User: Which surface of this gluconolactonase from Pseudomonadota does the antibody Fv cover?

Target: MAASFGLSNVPSPNGIVLSPDEKVLFVAVTRGNCVWRMPILADGGVSKAGQFFTSYGPSGPDGLAMDASGRLLVANPGLGYVWVLNHRAEPLQVLRGPAGHSLTNLAFGGAAGKTLFVTDSTAGDILRIDMDVAGLPIGPNKISMGDEA

Starting design: VH: DVQLQESGPSLVKPSQTLSLTCSVTGDIGIFASWSWIRKFPGNRLEYMGYVNSREKTSYNPSLKSRISITRDTSKNQYYLDLNSVTTEDTATYYCANLEPGYWGQGTLVTVSA VL: DIVLTQSPATLSVTPGNSVSLSCRASQSVTLYLHWYQQKSHESPRLLIKYGSIRASGIPSRFRGRGRGTRFRLSINSVETEDFGMYFCQQDDNKNFTFGGGTKLEIK

The predicted pose of the binder on its target:
């Protein structure tokens, strides 16, 4: 397997997801306490678009997930919760774990794709949260969204 | 259960400031953003602007010189001020939380001498 | 501004028949287009979010599709409670805009 260079000088990159149209890449930048947004170029490379979201607290963003409506879910270990952001980087809510616990990663699953699983590294547990919108489908299970007419 | 209710005068004279209040009940979360939208006679809707949870505003460019949207989080109230109104500002005014999609009942404001 | 053009302006239909409403954006809004219904003397009601996701409590006869610049709302087997105004709305950027609306009326 050969890897090609996509982008350099990302301080402590961590979780990574695509936008629903797969034209934008989001990367958790843990040491920078933020999430970057990078358009995907026609040649398959990425451009540096800058910060999408700036967090706070003692530990930066870790895992990322994307739902079918384009909301970005950001696990934030130092804050003990998951940010739920809209496509404009505005917070909609937080999903809180037990007080003082470090939530590190997350993924959608379940029969309808509406169960959010969250790793709790403090307790050694997996949390389950019911969501109103399913996670972004992958492969043959993609929900038909219609093509641009 | 979230409910939104507009209040304020139903009649305003030209050149005055139209001031409306949106009162919100129920669990809205600390990150809510609040929009003002108006519907003109003839069923045309116009987005006016919003204020987000970090007190940043975004205004329709056509209104930017005349509009102010503010909030009082301690009262769960959101305010619209529209300066220097004319009869063309006659409309039904709505407050809304567009994500996830809560709207008030709307209040008709008539601007006439 | 992103201009949303809805067509037709008025659509007359006999209950039981199916209809399709169009919304075209002047530039891509990706999937960030929403459909509202507004009946006389009521507030707008969200029907479809993000192009194709039905809002909670919306009957399955309402279906949305599209992305980019071209979106459609379909209503299969129109019922008498469906008559009223239908608006599309985009929130791709902070300057949200609405379409001019389609009036669905009884034939």
């Amino acid at each position: 397997m050969a890897a090609s260079f996509g982008l350099s000088n990302v301080p402590s990159p961590n979780g990574i997801v695509l936008s629903p149209d797969e034209k934008v890449l989001f990367v958790a930048v843990t040491r920078g306490n933020c999430v970057w947004r990078m358009p995907i170029l026609a040649d398959g490379g990425v451009s540096k678009a800058g910060q999408f979201f700036t967090s706070y607290g003692p530990s930066g963003p870790d895992g990322l997930a994307m739902d079918a409506s384009g909301r970005l879910l950001v696990a934030n270990p130092g804050l003990g919760y998951v940010w739920v952001l809209n496509h404009r980087a505005e917070p909609l809510q937080v999903l809180r774990g037990p007080a003082g616990h470090s939530l590190t990663n997350l993924a959608f699953g379940g029969a309808a794709g509406k169960t959010l699983f969250v790793t709790d590294s403090t307790a050694g547990d997996i949390l389950r949260i019911d969501m109103d919108v399913a996670g972004l489908p992958i492969g043959p299970n993609k929900i038909s969204m219609g093509d641009e007419a | 259960d979230v409910q939104l209710q507009e209040s304020g005068p139903s009649l305003v004279k030209p050149s005055q400031t139209l001031s409306l209040t949106c009162s919100v009940t129920g669990d809205i979360g600390i990150f809510a953003s609040w929009s003002w939208i108006r519907k003109f006679p003839g069923n045309r809707l116009e987005y006016m602007g919003y204020v987000n949870s970090r007190e940043k505003t975004s205004y329709n460019p056509s209104l930017k010189s005349r509009i102010s949207i503010t909030r009082d989080t301690s009262k769960n109230q959101y305010y619209l001020d529209l300066n220097s109104v004319t009869t063309e500002d006659t409309a039904t005014y709505y407050c809304a939380n567009l994500e996830p999609g809560y709207w008030g009942q709307g209040t008709l404001v008539t601007v006439s001498a | 501004d992103i201009v949303l053009t809805q067509s037709p302006a008025t659509l007359s239909v006999t209950p039981g028949n199916s209809v399709s409403l169009s919304c075209r954006a002047s530039q891509s809004v990706t999937l960030y287009l929403h459909w509202y219904q507004q009946k006389s003397h009521e507030s707008p009601r969200l029907l479809i979010k993000y192009g194709s996701i039905r809002a909670s409590g919306i009957p399955s006869r309402f279906r949305g599709r599209g992305r980019g610049t071209r979106f459609r709302l379909s209503i299969n087997s129109v019922e008498t409670e469906d008559f009223g105004m239908y608006f599309c709305q985009q929130d791709d950027n902070k300057n949200f805009t609405f379409g001019g609306g389609t009036k669905l009326e009884i034939k």

Reply: It covers a patch of strands and loops. The heavy chain lies against Trp83 and the stretch from Glu90 to Val94. The light chain meets the loops carrying Pro20 and Asp21, Ala68 and Ser69, and His87 and Arg88, as well as the C-terminal tail. Numbering runs sequentially along each chain, without an antibody numbering scheme. All structures and binding outcomes here are computed, not measured.

User: What does light-chain I53L do?

Reply: Predicted affinity is about the same. In CDR-L2, Ile53 rests against the target's Ala68 and Ser69, whereas leucine only grazes Val133. Elsewhere, light-chain Arg72 gains contact with Ala149, so the small changes may offset each other. The starting sequence remains the working design, the one each candidate is built from and compared with.

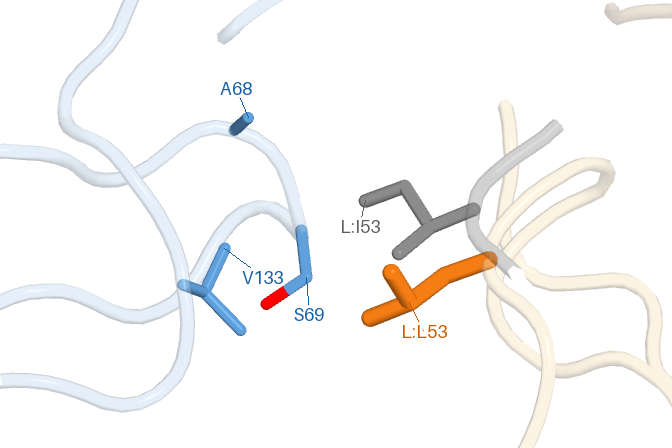
Light-chain I53L is shown near Ala68, Ser69 and Val133, with the old side chain gray, the new one orange and target residues blue. Each close-up shows one of several predicted models, with close polar atoms joined by dashes; the text goes by what most predictions agree on, which may be fewer bonds.

User: And heavy-chain I30E?

Reply: This candidate has higher predicted affinity. Ile30 in CDR-H1 has no steady contact with the target, but glutamate forms a salt bridge with the target's Arg96. The gain probably comes from placing a negative charge within reach of that arginine. The mutation joins the working design.

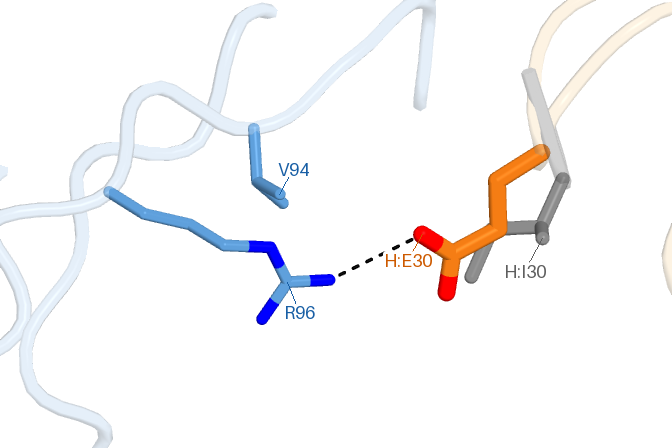
Heavy-chain I30E is shown with target Val94 and Arg96.

User: What happens with light-chain D91W?

Reply: Predicted affinity is far lower. Asp91 in CDR-L3 makes backbone hydrogen bonds with the target's His87 and Arg88, and both packs against Arg88 and forms a salt bridge with it. With tryptophan, the complex cannot be placed reliably, so its new contacts are unknown. Losing the charge and adding a bulky ring could both contribute. Asp91 stays.

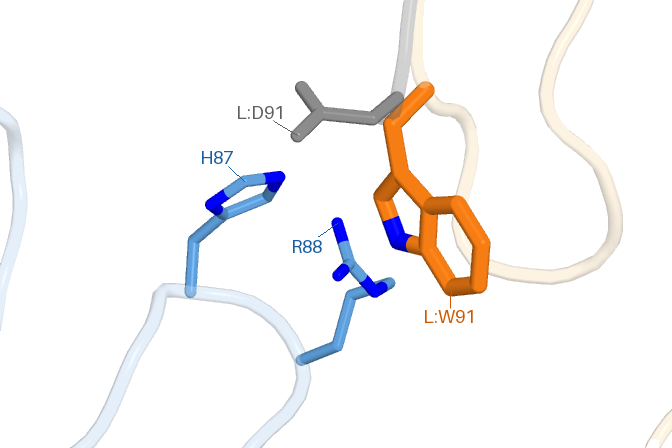
Light-chain D91W, laid onto the earlier design's pose, is shown with target His87 and Arg88.

User: How about heavy-chain E99L together with light-chain D92T?

Reply: The pair gives much lower predicted affinity and no trustworthy binding arrangement. In the working design, Glu99 of CDR-H3 hydrogen bonds to the target's Asn86, forms a salt bridge with Arg88 and leans on Leu92. Asp92 of CDR-L3 only brushes His87 and Arg88. A leucine side chain cannot make those polar bonds, so E99L is the likelier cause, but the mutations are not separated. Neither is kept.

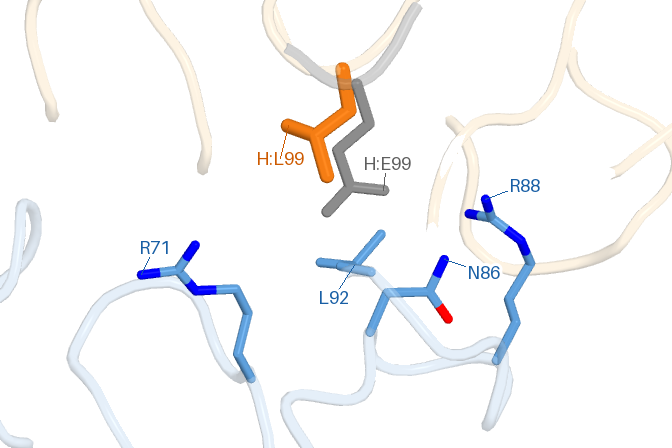
Heavy-chain E99L, laid onto the earlier design's pose, is shown with target Arg71, Asn86, Arg88 and Leu92.

User: What about heavy-chain R54V with light-chain F96M?

Reply: Here predicted affinity is lower. Arg54 in CDR-H2 just reaches the target's Pro91, and valine makes no lasting contact. Phe96 in CDR-L3 packs against Arg88, which methionine only skims.

Other light-chain contacts shift too: Lys49 gains a salt bridge with Asp132 and Ile53 gains packing on Ser69 and Val133, while Thr30 loses Asp21. The loss could come from either mutation, and the working design takes neither.

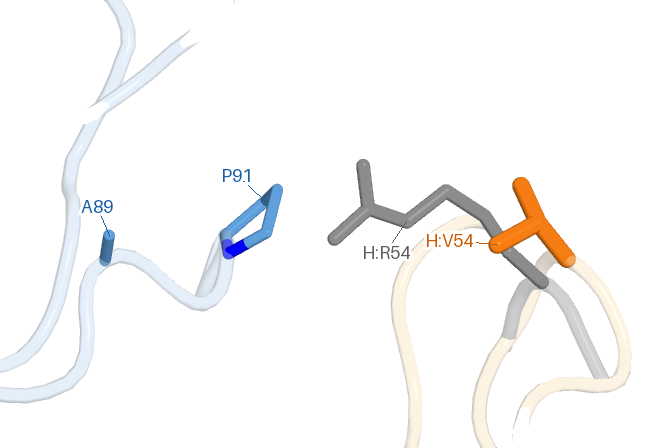
Heavy-chain R54V is shown with target Ala89 and Pro91.

User: And light-chain F96N alone?

Reply: It lowers predicted affinity. Asparagine does not keep the ring's contact with the target's Arg88, and light-chain Asp91 also stops packing against that arginine. A small polar side chain may support this part of CDR-L3 less well than a hydrophobic one. Phe96 is retained.

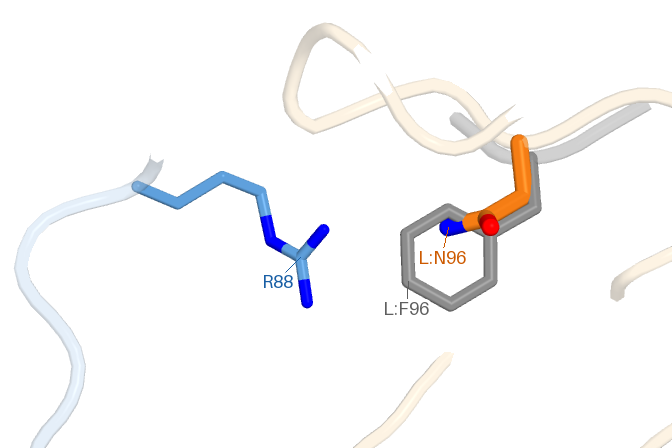
Light-chain F96N is shown with target Arg88.

User: What does light-chain Y50S give?

Reply: Predicted affinity is higher. Tyr50 in CDR-L2 simply packs against the target's Ser69. Serine keeps that contact and adds a hydrogen bond to the Ser69 backbone, while light-chain Ile53 gains packing on the same residue. The shorter side chain seems to put a hydroxyl where the target's loop can use it. The working design now carries Y50S along with heavy-chain I30E.

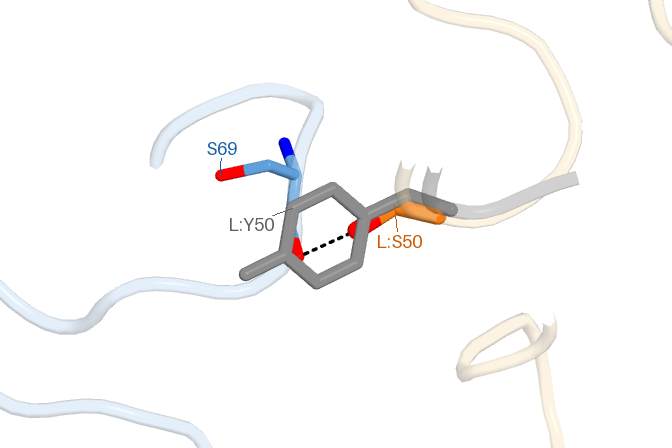
Light-chain Y50S is shown with target Ser69.

User: How does heavy-chain F31Y fare?

Reply: It leaves predicted affinity essentially unchanged. Phe31 in CDR-H1 lies on a largely hydrophobic patch formed by the target's Trp83, Pro91, Leu92, Gln93 and Val94, and tyrosine covers the same residues. Light-chain Leu31 also picks up contact with Ser69. The ring appears to do the work, with no evident benefit from the hydroxyl, so Phe31 stays.

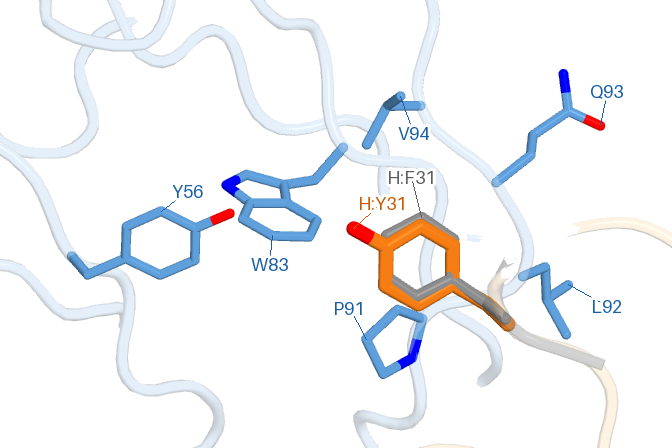
Heavy-chain F31Y is shown with target Tyr56, Trp83 and Pro91 through Val94.

User: What about light-chain T30V and L31I together?

Reply: With both, predicted affinity is higher. These are neighbors in CDR-L1. Valine packs against the target's Asp21, as threonine does. Leucine touches Pro20, whereas isoleucine reaches Pro20, Ser69 and Met145, possibly because its branching better fits the space between those loops. That wider contact is a plausible reason for the gain, though neither mutation can be credited alone. Both enter the working design.

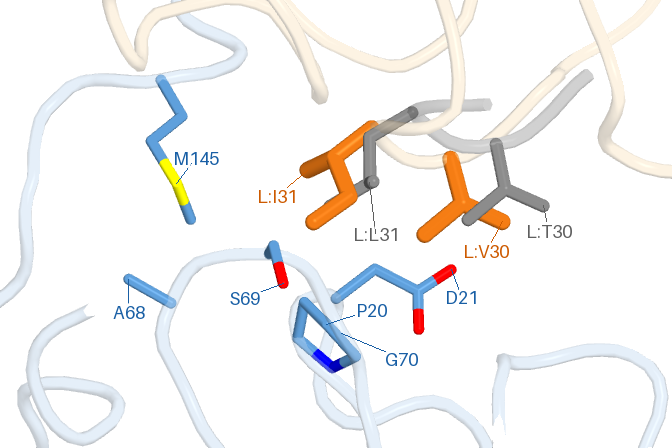
Light-chain T30V and L31I are shown with target Pro20, Asp21, Ala68, Ser69, Gly70 and Met145.

User: What happens with light-chain F96L?

Reply: Predicted affinity holds about level. Leucine loses the steady contact that phenylalanine makes with the target's Arg88, so that contact alone cannot explain why asparagine does worse. Hydrophobic bulk may matter more, perhaps in supporting the antibody's own loops. This is tentative, since the working design has changed in between and methionine, also hydrophobic, appears in a pair with lower predicted affinity. Phe96 remains.

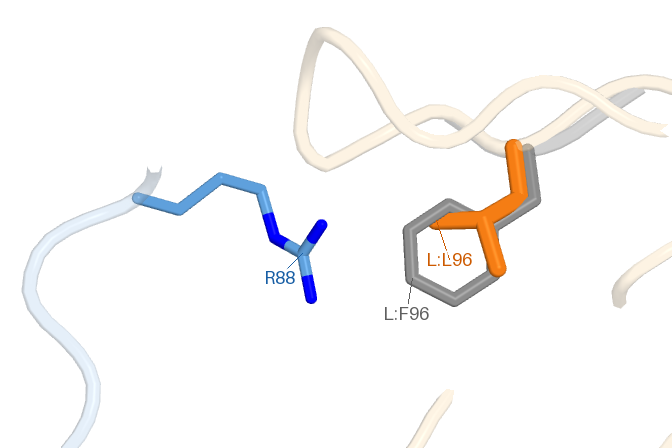
Light-chain F96L is shown with target Arg88.

User: And heavy-chain F31Y on the current working design?

Reply: Again, predicted affinity is much the same. Tyrosine matches phenylalanine's packing on the target's Trp83 and Pro91 through Val94. Light-chain Arg67 gains a hydrogen bond to the Pro20 backbone, without a clear benefit. Either ring seems to suit this patch, and the working design keeps phenylalanine.

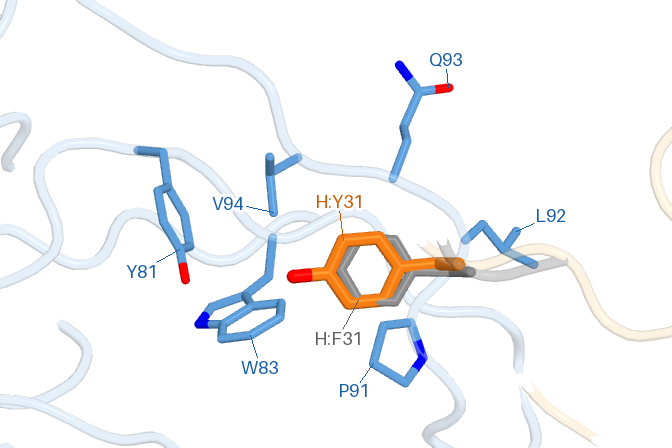
Heavy-chain F31Y is shown with target Tyr81, Trp83 and Pro91 through Val94.

User: How about light-chain V30W with light-chain D92S?

Reply: This candidate's predicted affinity is far lower. Tryptophan keeps valine's contact with the target's Asp21 and adds Pro20, while serine, like aspartate, only brushes His87 and Arg88. Light-chain Tyr32 loses its contact with Gly70. These modest changes do not explain so large a drop. The big ring may disturb CDR-L1, or the lost charge near Arg88 may matter. Both mutations are left out.

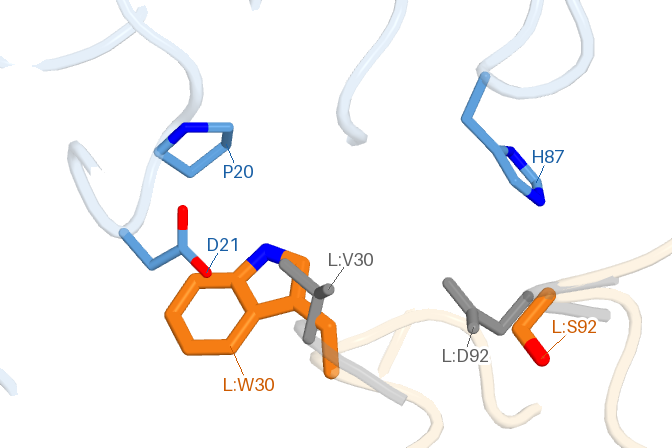
Light-chain V30W and D92S are shown with target Pro20, Asp21 and His87.

User: What do light-chain S50Y and D92N do together?

Reply: They give lower predicted affinity. The restored tyrosine packs against the target's Ser69 but lacks serine's hydrogen bond to its backbone. Asn92 has the same faint contact with His87 and Arg88 as aspartate. The result agrees with the earlier preference for Ser50, although D92N may contribute. The working design is unchanged.

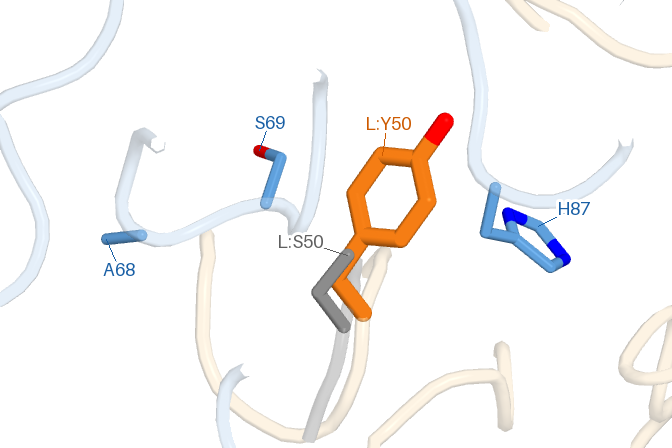
Light-chain S50Y is shown with target Ala68, Ser69 and His87.

User: And light-chain D91H?

Reply: Predicted affinity is lower with histidine. The backbone hydrogen bonds with the target's His87 and Arg88 survive, the new ring packs on His87, and light-chain Asp92 gains a backbone hydrogen bond with His87. However, the salt bridge and packing with Arg88 are gone. Taken with the tryptophan result, this suggests that the position needs a compact, negatively charged side chain. Asp91 is kept.

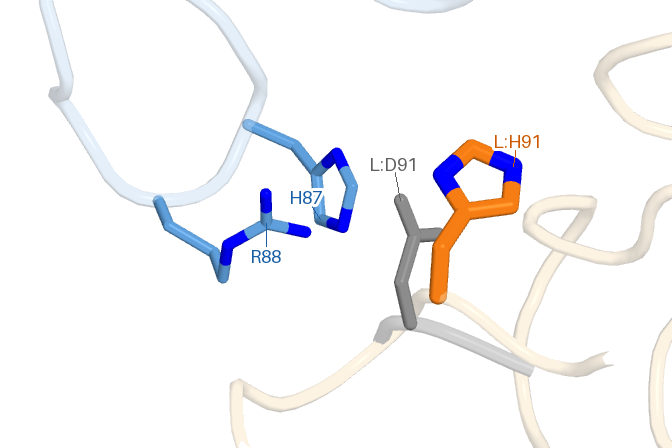
Light-chain D91H is shown with target His87 and Arg88.

User: What about light-chain Y32F?

Reply: There is no real change in predicted affinity. Both rings sit against the target's Gly70 and His87, so the hydroxyl of this CDR-L1 tyrosine appears dispensable. The working design keeps Tyr32.

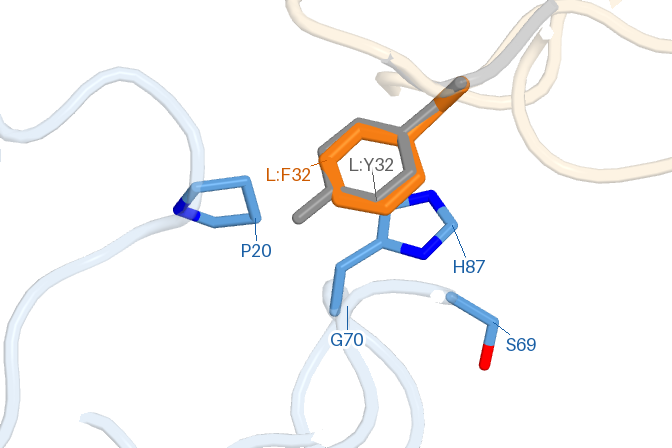
Light-chain Y32F is shown with target Pro20, Ser69, Gly70 and His87.

User: Which design comes out best overall?

Reply: The one with heavy-chain I30E and light-chain T30V, L31I and Y50S. Its predicted affinity is far higher than that of the starting design, and its interface is modelled with confidence.

Final design: VH: DVQLQESGPSLVKPSQTLSLTCSVTGDIGEFASWSWIRKFPGNRLEYMGYVNSREKTSYNPSLKSRISITRDTSKNQYYLDLNSVTTEDTATYYCANLEPGYWGQGTLVTVSA VL: DIVLTQSPATLSVTPGNSVSLSCRASQSVVIYLHWYQQKSHESPRLLIKSGSIRASGIPSRFRGRGRGTRFRLSINSVETEDFGMYFCQQDDNKNFTFGGGTKLEIK

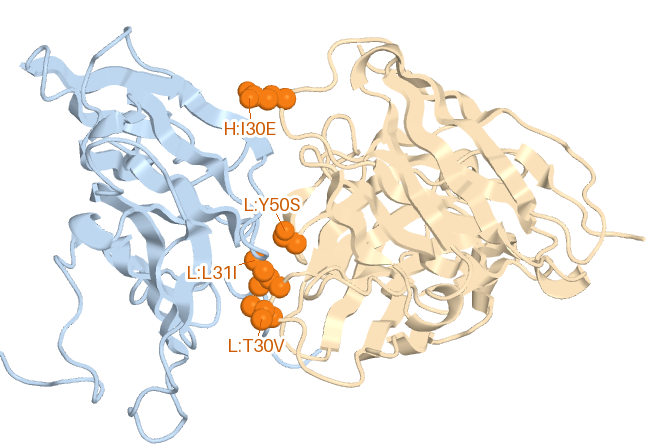
The whole final complex is shown with the target pale blue, the binder pale orange and side chains that differ from the start as orange spheres.

User: So what does this target want from a binder?

Reply: The predictions favor acidic side chains facing its arginines: heavy-chain Glu30 for Arg96, and light-chain Asp91 and probably heavy-chain Glu99 for Arg88. They favor a small hydrogen-bonding serine at light-chain 50, beside the target's Ser69, and the compact branched pair of light-chain Val30 and Ile31 against Pro20, Asp21, Ser69 and Met145.

Phenylalanine and tyrosine serve about equally at heavy-chain 31, on the Trp83 patch, and at light-chain 32, against Gly70 and His87. Light-chain 96 accepts phenylalanine or leucine. The modelled interface also includes heavy-chain Tyr50 hydrogen bonding to Glu90, and light-chain framework residues Gly66 and Arg67 pairing backbone to backbone with Met145, though no candidate mutates these.

The predictions argue against replacing light-chain Asp91 with a ring, putting asparagine at light-chain 96 or returning to tyrosine at light-chain 50. Leucine at heavy-chain 99, tryptophan at light-chain 30 and loss of light-chain Asp92 also call for caution, although each appears only alongside another mutation.